An arginine on one of the target's helices, a positive charge between two glutamates, is the landmark of this binding site. The target is a peptidyl-tRNA hydrolase from Agaricomycotina, and the binder is a nanobody.

Target sequence: MQIVVRRDLLEAEGWGVGPLMAQVAHATAAVLHETKDAADTLAYMDDLKNMRKAVLQTTDEKSLRRLSELLLGASPSVPHHMWIEQPEDVPTCIALAPNRRDNRIKKALDKAGCRLWRG

Starting nanobody: QVQLQESGGGLEQPGGSLRLSCATSGVISSLFMMGWYRQAPGKQRELVATFDRRGIELYADFVEGRFTISRDNAKNTVYLQMNGLRPEDTAVYYCHAVPRGYGVVAGNHYWGQGTQVTVSS

In silico complex, binder last:
């Protein structure tokens, strides 16, 4: 499953690594709970040995929200959760539900400038 | 439940203006974001403009400064002022809302019935 985090939270907004890890955990837990009856989520959760996650970065809130819009607008839409940190109402992270990385998902990630998190 | 009702669509000439309105049955302050999408025949629905509780506005690149989103919290109404209209702006325009909470997901988007905007000479 792919997880996309705003790089600017670390580099420009002064968030520490701990709070960023919490955002990943929030979005992941939320999307897995919301899709608990989906076949791909059931298979993913039943196979802890192969429970892989790709942690990606995107530049800022604008690109993160663009990713959500591309996923929502896909045919069919791609199940995901964009975490909104409260009380500040800040979008921080997107977790895609477990999936077979198809062309819809690949295009959406590319158009939103998502790359593997480095560093 | 959030119910949304659009109005203000119609026929206009290129370069003309229209103001779309969206009345909500709920309180705007209980929403994370509201906005406008459009769908032309044979095309996918696309974002036009949004704002959120923080007051951050986002516009699609094709808007090119021609449209302005605004709100009147006392009337629970959101507006889209459309200036410099072009034939390619012809579409059904939908009001859109997401409730406040811990996420934006496919299941928490609310839509109006749409209002037709037609731009032709």
């Amino acid at each position: 499953m792919q997880i996309v985090v705003r790089r600017d939270l670390l580099e420009a907004e002064g968030w520490g690594v701990g709070p960023l890890m919490a955002q990943v955990a929030h979005a992941t837990a939320a999307v897995l709970h919301e899709t608990k009856d989906a076949a791909d989520t059931l298979a993913y959760m039943d196979d802890l040995k192969n429970m892989r996650k790709a942690v990606l970065q995107t530049t800022d809130e604008k690109s993160l929200r663009r990713l959500s819009e591309l996923l929502l607008g896909a045919s069919p839409s791609v199940p995901h959760h964009m975490w909104i940190e409260q009380p500040e109402d800040v979008p921080t992270c997107i977790a895609l539900a477990p999936n077979r990385r198809d062309n819809r998902i690949k295009k959406a990630l590319d158009k939103a400038g998502c790359r593997l998190w480095r560093g | 439940q959030v119910q949304l009702q659009e109005s203000g669509g119609g026929l206009e000439q290129p370069g003309g203006s229209l103001r779309l309105s969206c009345a909500t049955s709920g309180v705007i302050s209980s929403l994370f974001m509201m906005g406008w999408y459009r769908q032309a025949p044979g095309k996918q629905r696309e974002l036009v403009a949004t704002f959120d509780r923080r007051g951050i506005e986002l516009y699609a690149d094709f808007v090119e400064g021609r449209f302005t989103i605004s709100r009147d919290n006392a009337k629970n109404t959101v507006y889209l002022q459309m200036n410099g209209l072009r034939p390619e702006d012809t579409a059904v325009y939908y009001c859109h809302a997401v409730p406040r909470g811990y996420g934006v997901v496919a299941g928490n988007h609310y839509w109006g019935q749409g209002t037709q905007v037609t731009v032709s000479s």

All structures and outcomes here are computational predictions, not measurements. Residues are numbered sequentially along each chain, not by an antibody scheme.

That arginine, the target's R65, starts out paired with the binder's D52, while the binder's R53 and R100 pair with the target's D89. Each mutant is built on, and compared with, the best design so far, called the template.

## Mutant 1: position 102

Y to G at position 102, in CDR3, is predicted to be damaging. The tyrosine packs against the target's W83 and Q86, and its backbone hydrogen-bonds to H81 and I84. Glycine only grazes the target's E34 and H81. The binder shifts and gains framework contacts with the target's L72, which apparently do not compensate.

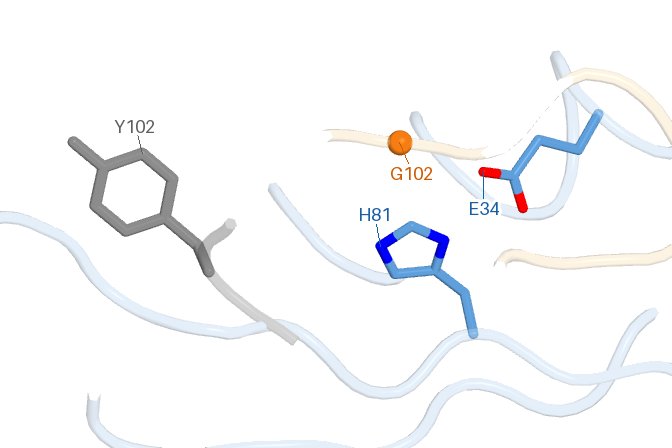
Y to G at position 102 near the target's E34 and H81, with the old binder overlaid on the new pose (old side chain gray, new orange, target blue). Dashes in these pictures mark polar contacts in a single prediction; some don't hold up in repeat predictions, and the text doesn't count them.

## Mutant 2: position 101

G to L at position 101 is predicted to be severely damaging, leaving no reliable binding pose. This CDR3 glycine hydrogen-bonds through its backbone to the target's Q86. Leucine may crowd the loop or restrict a bend that glycine allows.

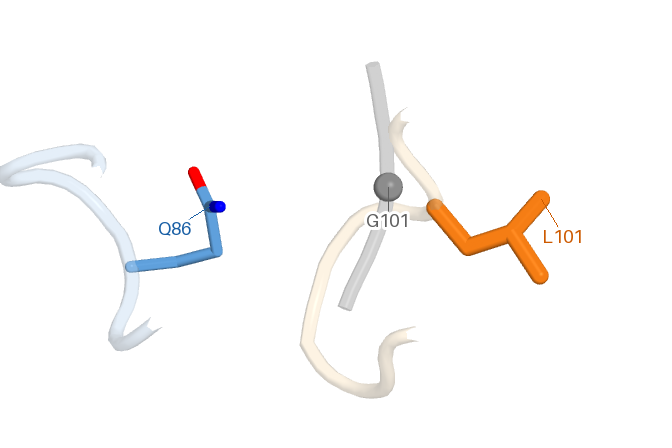
G to L at position 101, with the target's Q86.

## Mutant 3: positions 50, 53 and 102

Combining T to S at position 50, R to Y at position 53 and Y to G at position 102 outperforms the template in silico. In CDR2, T50 hardly reaches the target's R65, whereas serine hydrogen-bonds to both R65 and E69. Y53 trades the salt bridge with the target's D89 for a hydrogen bond to its backbone and packing on I84. G102 again gives up the tyrosine's contacts, and the pose shifts, bringing the binder's Y37 against the target's E69 and G73.

Since G102 alone underperforms, the CDR2 pair probably supplies or enables the gain, but their contributions cannot be separated. This mutant becomes the template.

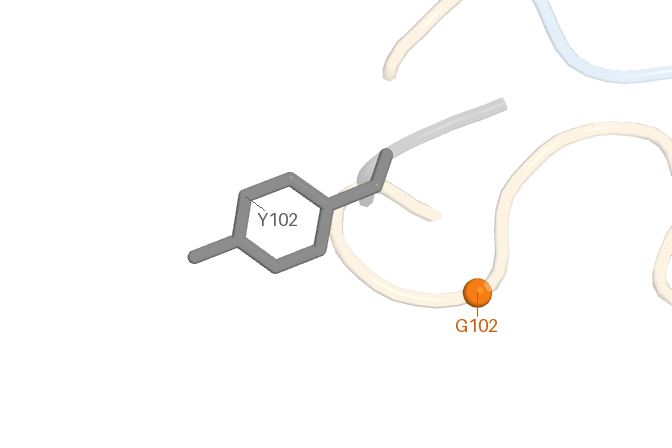
Y to G at position 102, with the old binder overlaid on the new pose and no target residue close enough to show.

## Mutant 4: positions 33, 57 and 58

Together, M to Q at position 33, E to Y at position 57 and L to N at position 58 underperform badly in silico. No dependable pose emerges. The binder's M33 and E57 only brush the target, while L58 packs on the target's K62 and R65. Losing that nonpolar contact is a plausible cause, though no mutation is isolated.

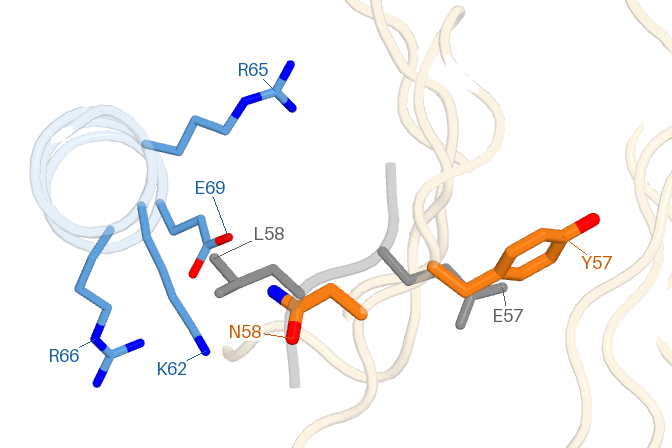
L to N at position 58 and E to Y at position 57, with the target's K62, R65, R66 and E69.

## Mutant 5: position 51

F to V at position 51 is predicted to be highly damaging. The model cannot place the binder confidently, and this CDR2 residue's faint contact with the target's R65 does not explain why. The ring may support the loop from within.

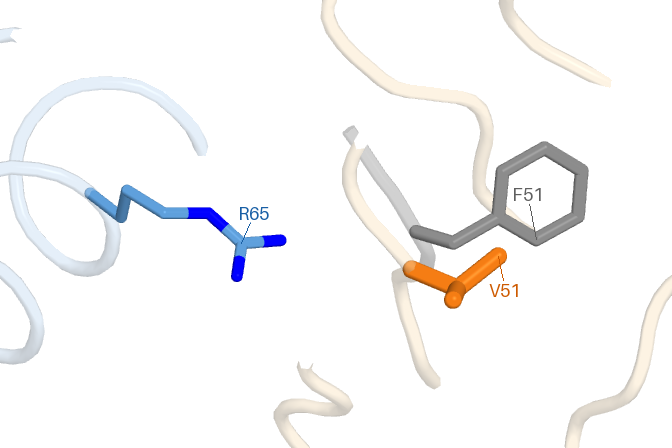
F to V at position 51, with the target's R65.

## Mutant 6: position 53

With Y to D at position 53, the mutant underperforms sharply in silico and has no credible pose. Aspartate removes the ring that packs on the target's I84 and probably brings a repelling negative charge near D89.

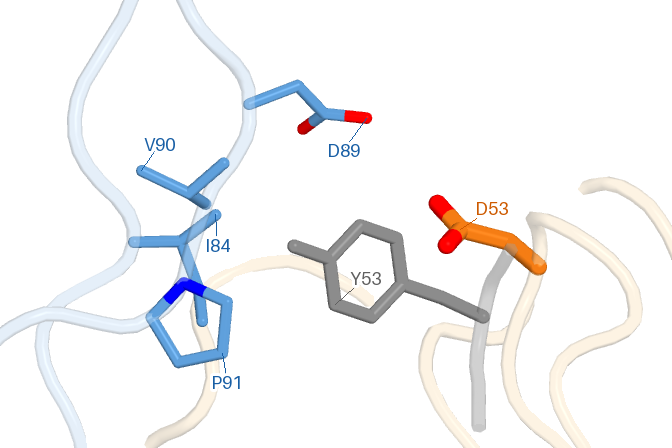
Y to D at position 53, with the target's I84, D89, V90 and P91.

## Mutant 7: position 32

F to L at position 32, in CDR1, is predicted to be advantageous. Both side chains pack on the target's M82 and I84, so the smaller, more flexible leucine may simply fit this nonpolar strand surface better. The binder's Y37, R54 and G103 gain contacts with the target's L72, P91 and E34 respectively, while its V98 and H109 lose contacts. L32 is carried forward.

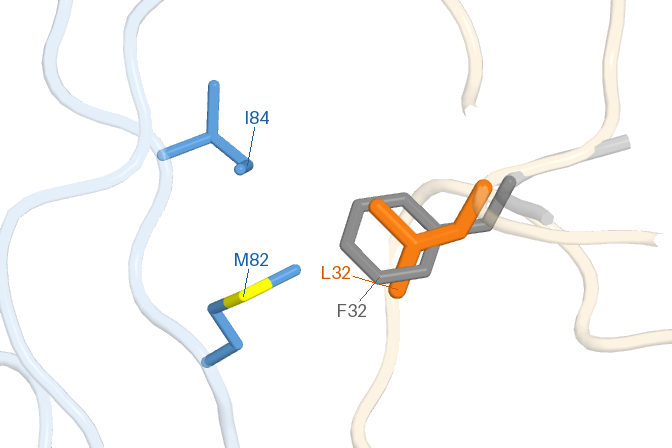
F to L at position 32, with the target's M82 and I84.

## Mutant 8: positions 53, 56 and 100

A mutant carrying Y to R at position 53, I to Y at position 56 and R to K at position 100 greatly underperforms in silico. Its pose is unresolved. In the template, Y53 packs on the target's I84 and D89, the I56 backbone bonds to R65, and R100 forms a salt bridge with D89. Restoring arginine removes the ring, and lysine keeps the charge with less reach, but the blame cannot be apportioned.

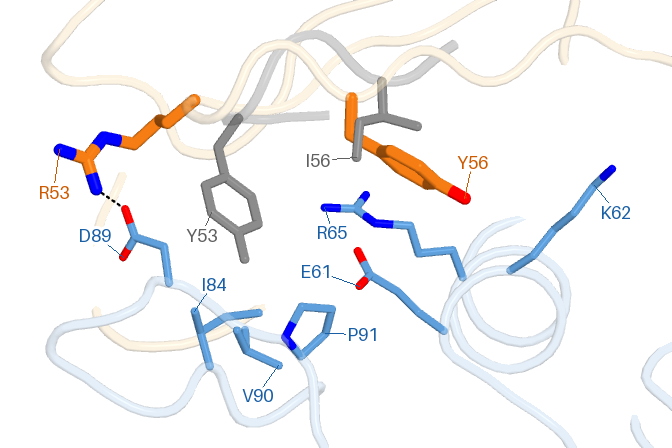
Y to R at position 53 and I to Y at position 56, with target residues including E61, R65, I84 and D89.

## Mutant 9: position 33

M to S at position 33 is predicted to be very damaging. Methionine only skims the target's S68 and E69, and serine only E69. However, the binder's S50 loses its hydrogen bond to the target's R65, and its W111 comes away from L72. This CDR1 methionine may help hold other interface residues in place.

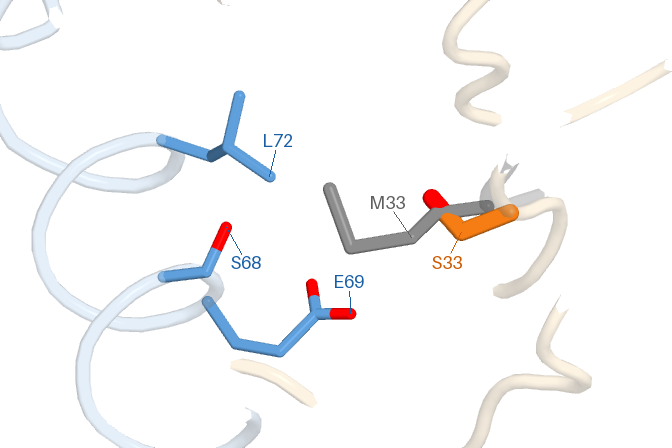
M to S at position 33, with the target's S68, E69 and L72.

## Mutant 10: position 50

S to R at position 50 underperforms by a wide margin in silico, with no trustworthy pose. Serine is small enough to bond to both R65 and E69 of the target. Arginine could in principle pair with E69, but is probably too large here and repelled by R65.

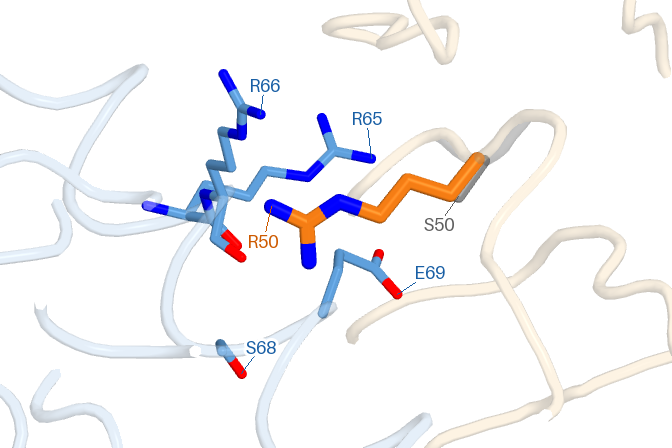
S to R at position 50, overlaid on the template's pose, with the target's R65, R66, S68 and E69.

## Mutant 11: position 52

D to T at position 52 is predicted to be severely damaging. Aspartate packs against the target's R65 and forms a salt bridge with it, which neutral threonine cannot do. The pose becomes uncertain, suggesting that this pairing outweighs any repulsion from the target's nearby E61.

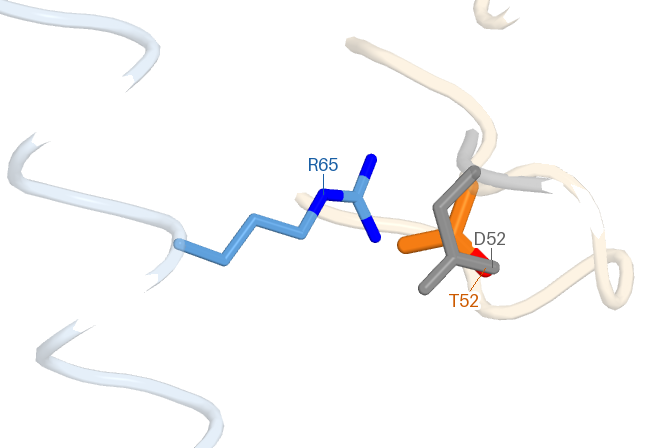
D to T at position 52, overlaid on the template's pose, with the target's R65.

## Mutant 12: position 56

I to L at position 56 is predicted to be tolerated, with essentially no change. Both residues bond to the target's R65 through the backbone, which probably explains the indifference. The binder's R54 slips off the target's P91 at no evident cost, and the template keeps isoleucine.

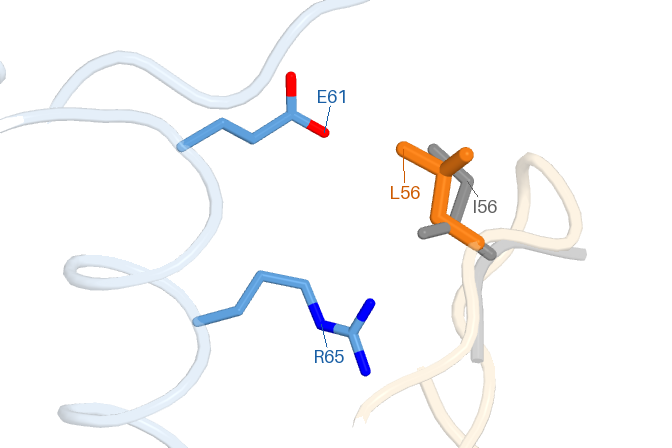
I to L at position 56, with the target's E61 and R65.

## Mutant 13: position 53

Y to W at position 53 underperforms in silico. Tryptophan still packs on the target's I84 and D89, adds P91, and hydrogen-bonds to D89, though no longer to its backbone. Meanwhile the binder's Y37, R54 and V105 lose packing, so the larger ring may nudge the whole interface.

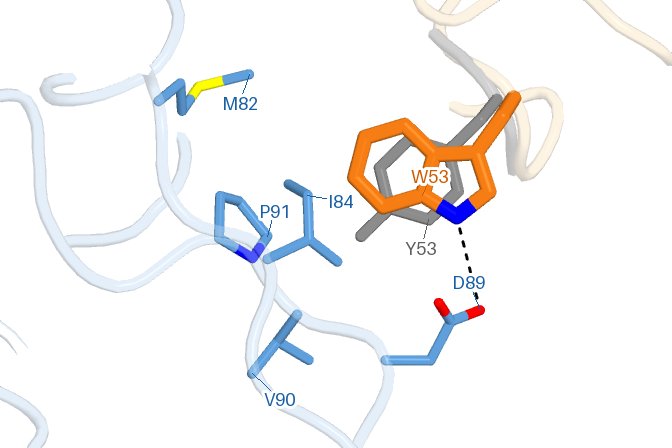
Y to W at position 53, with target residues including I84, D89 and P91.

## Mutant 14: positions 32, 52 and 100

The combination of L to I at position 32, D to E at position 52 and R to E at position 100 is predicted to be highly damaging. No convincing pose remains. Charge reversal opposite the target's D89 is an obvious suspect. Yet a differently branched side chain against its M82 and I84, or a longer acid against R65, could also contribute.

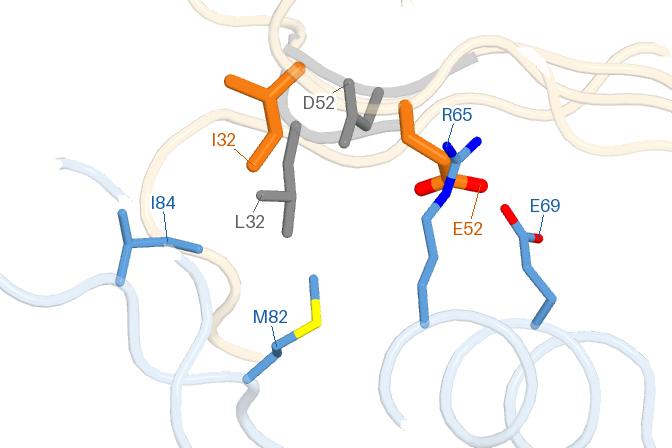
D to E at position 52 and L to I at position 32, overlaid on the template's pose, with the target's R65, E69, M82 and I84.

## Mutant 15: position 58

L to Y at position 58 is predicted to be damaging. Leucine packs on the target's K62 and R65, tyrosine only on R65. The binder's M33 gains contact with that arginine, but its D52 stops packing there and its I56 loses the backbone bond. The ring probably disturbs the arrangement around R65.

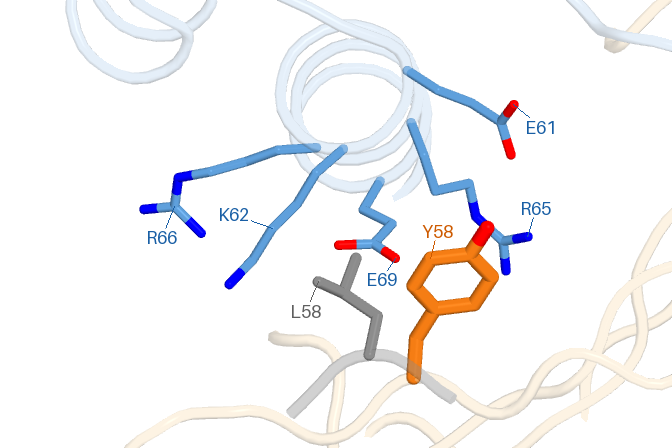
L to Y at position 58, with target residues including K62 and R65.

## Mutant 16: position 53

In silico, Y to S at position 53 underperforms heavily. Serine hydrogen-bonds to the target's D89 but loses the packing on I84 and D89, along with the bond to the D89 backbone. A hydroxyl alone seems a poor substitute for the ring.

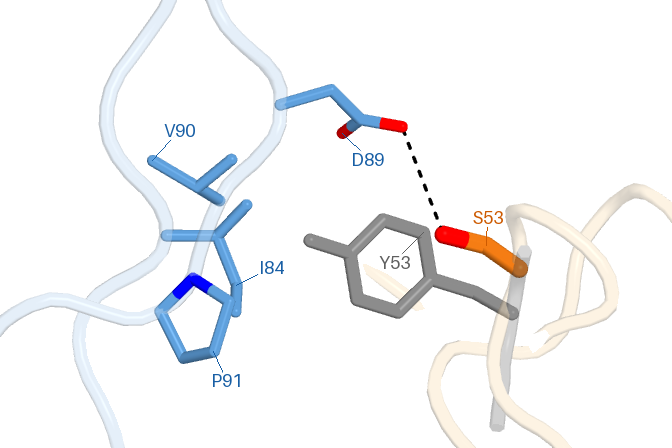
Y to S at position 53, with the target's I84, D89, V90 and P91.

## Mutant 17: position 53

Y to D at position 53, now alongside L32, is again predicted to be severely damaging. As before, there is no reliable pose, consistent with lost packing on the target's I84 and repulsion from D89.

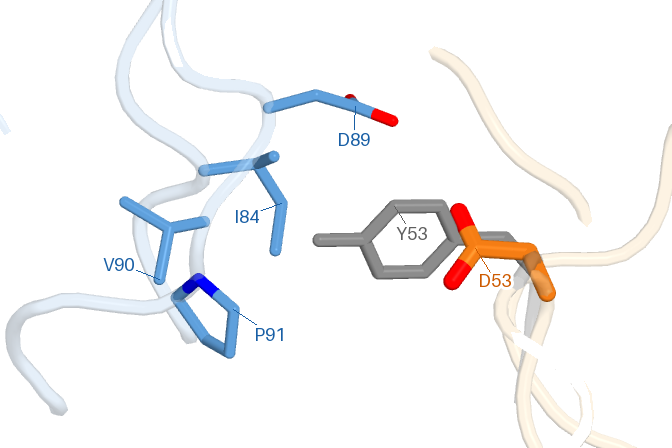
Y to D at position 53, with the target's I84, D89, V90 and P91.

## Mutant 18: position 109

H to I at position 109, in CDR3, outperforms the template in silico. Both residues pack on the target's L72, but nonpolar isoleucine is plausibly a better partner for leucine than polar histidine. The binder's V105 also exchanges contact with the target's T35 for P79. I109 joins the template.

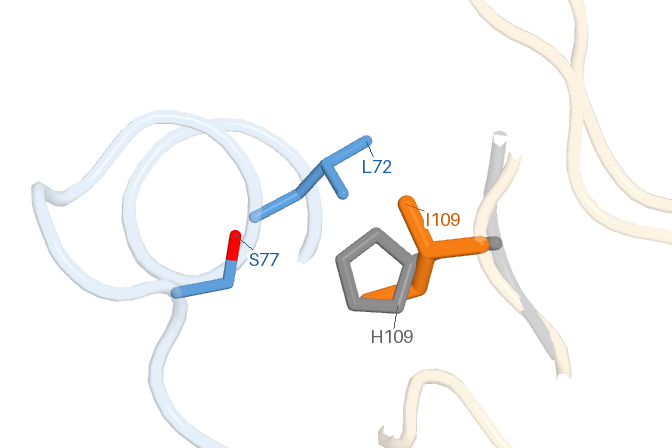
H to I at position 109, with the target's L72 and S77.

## Mutant 19: positions 52, 58 and 104

Introducing D to E at position 52, L to W at position 58 and V to D at position 104 is predicted to be very damaging. The binder has no well-defined pose. The CDR2 mutations enlarge side chains that sit against the target's R65. In CDR3, V104 packs on the target's L72 and H80 and pairs with the H80 backbone, a setting where a charge is likely costly. Any of these could be responsible.

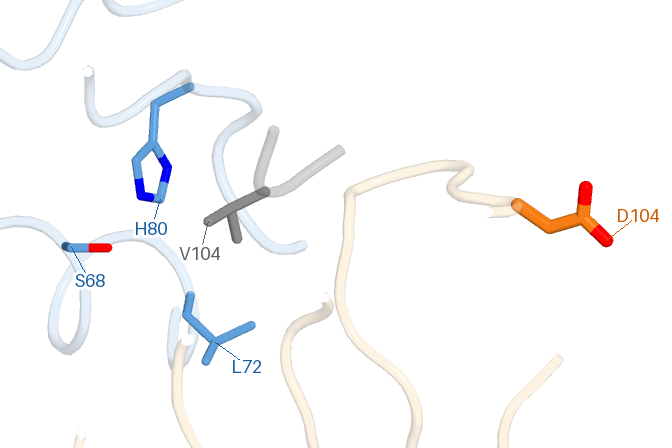
V to D at position 104, overlaid on the template's pose, with the target's S68, L72 and H80.

## What the target wants

The best design is mutant 18, which carries L32, S50, Y53, G102 and I109. It far outperforms the starting nanobody in silico, and its interface is predicted with confidence.

Final sequence: QVQLQESGGGLEQPGGSLRLSCATSGVISSLLMMGWYRQAPGKQRELVASFDYRGIELYADFVEGRFTISRDNAKNTVYLQMNGLRPEDTAVYYCHAVPRGGGVVAGNIYWGQGTQVTVSS

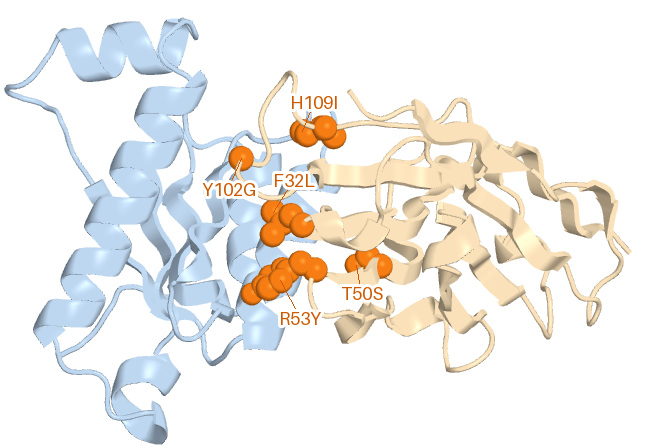
The final complex, with the target pale blue, the binder pale orange and the side chains that differ from the start as orange spheres.

Around the target's R65, the predictions favor a compact set of binder residues: serine at 50, aspartate at 52 and leucine at 58, with isoleucine or leucine at 56. Against the target's M82, I84 and D89, they favor leucine at 32 and tyrosine at 53. The binder's R100 and R54 keep salt bridges with the target's D89 and E61, though neither is tested alone.

The target's L72 appears to want nonpolar company, with isoleucine favored at 109 alongside the binder's Y37, V104 and W111. Glycine at 102 is supported only together with the CDR2 mutations.

The predictions argue against an acid near the target's D89, a large basic residue at binder position 50, and extra bulk at 53 or 58. They also warn against shrinking the binder's Y53, M33 or F51, even though the last two scarcely touch the target.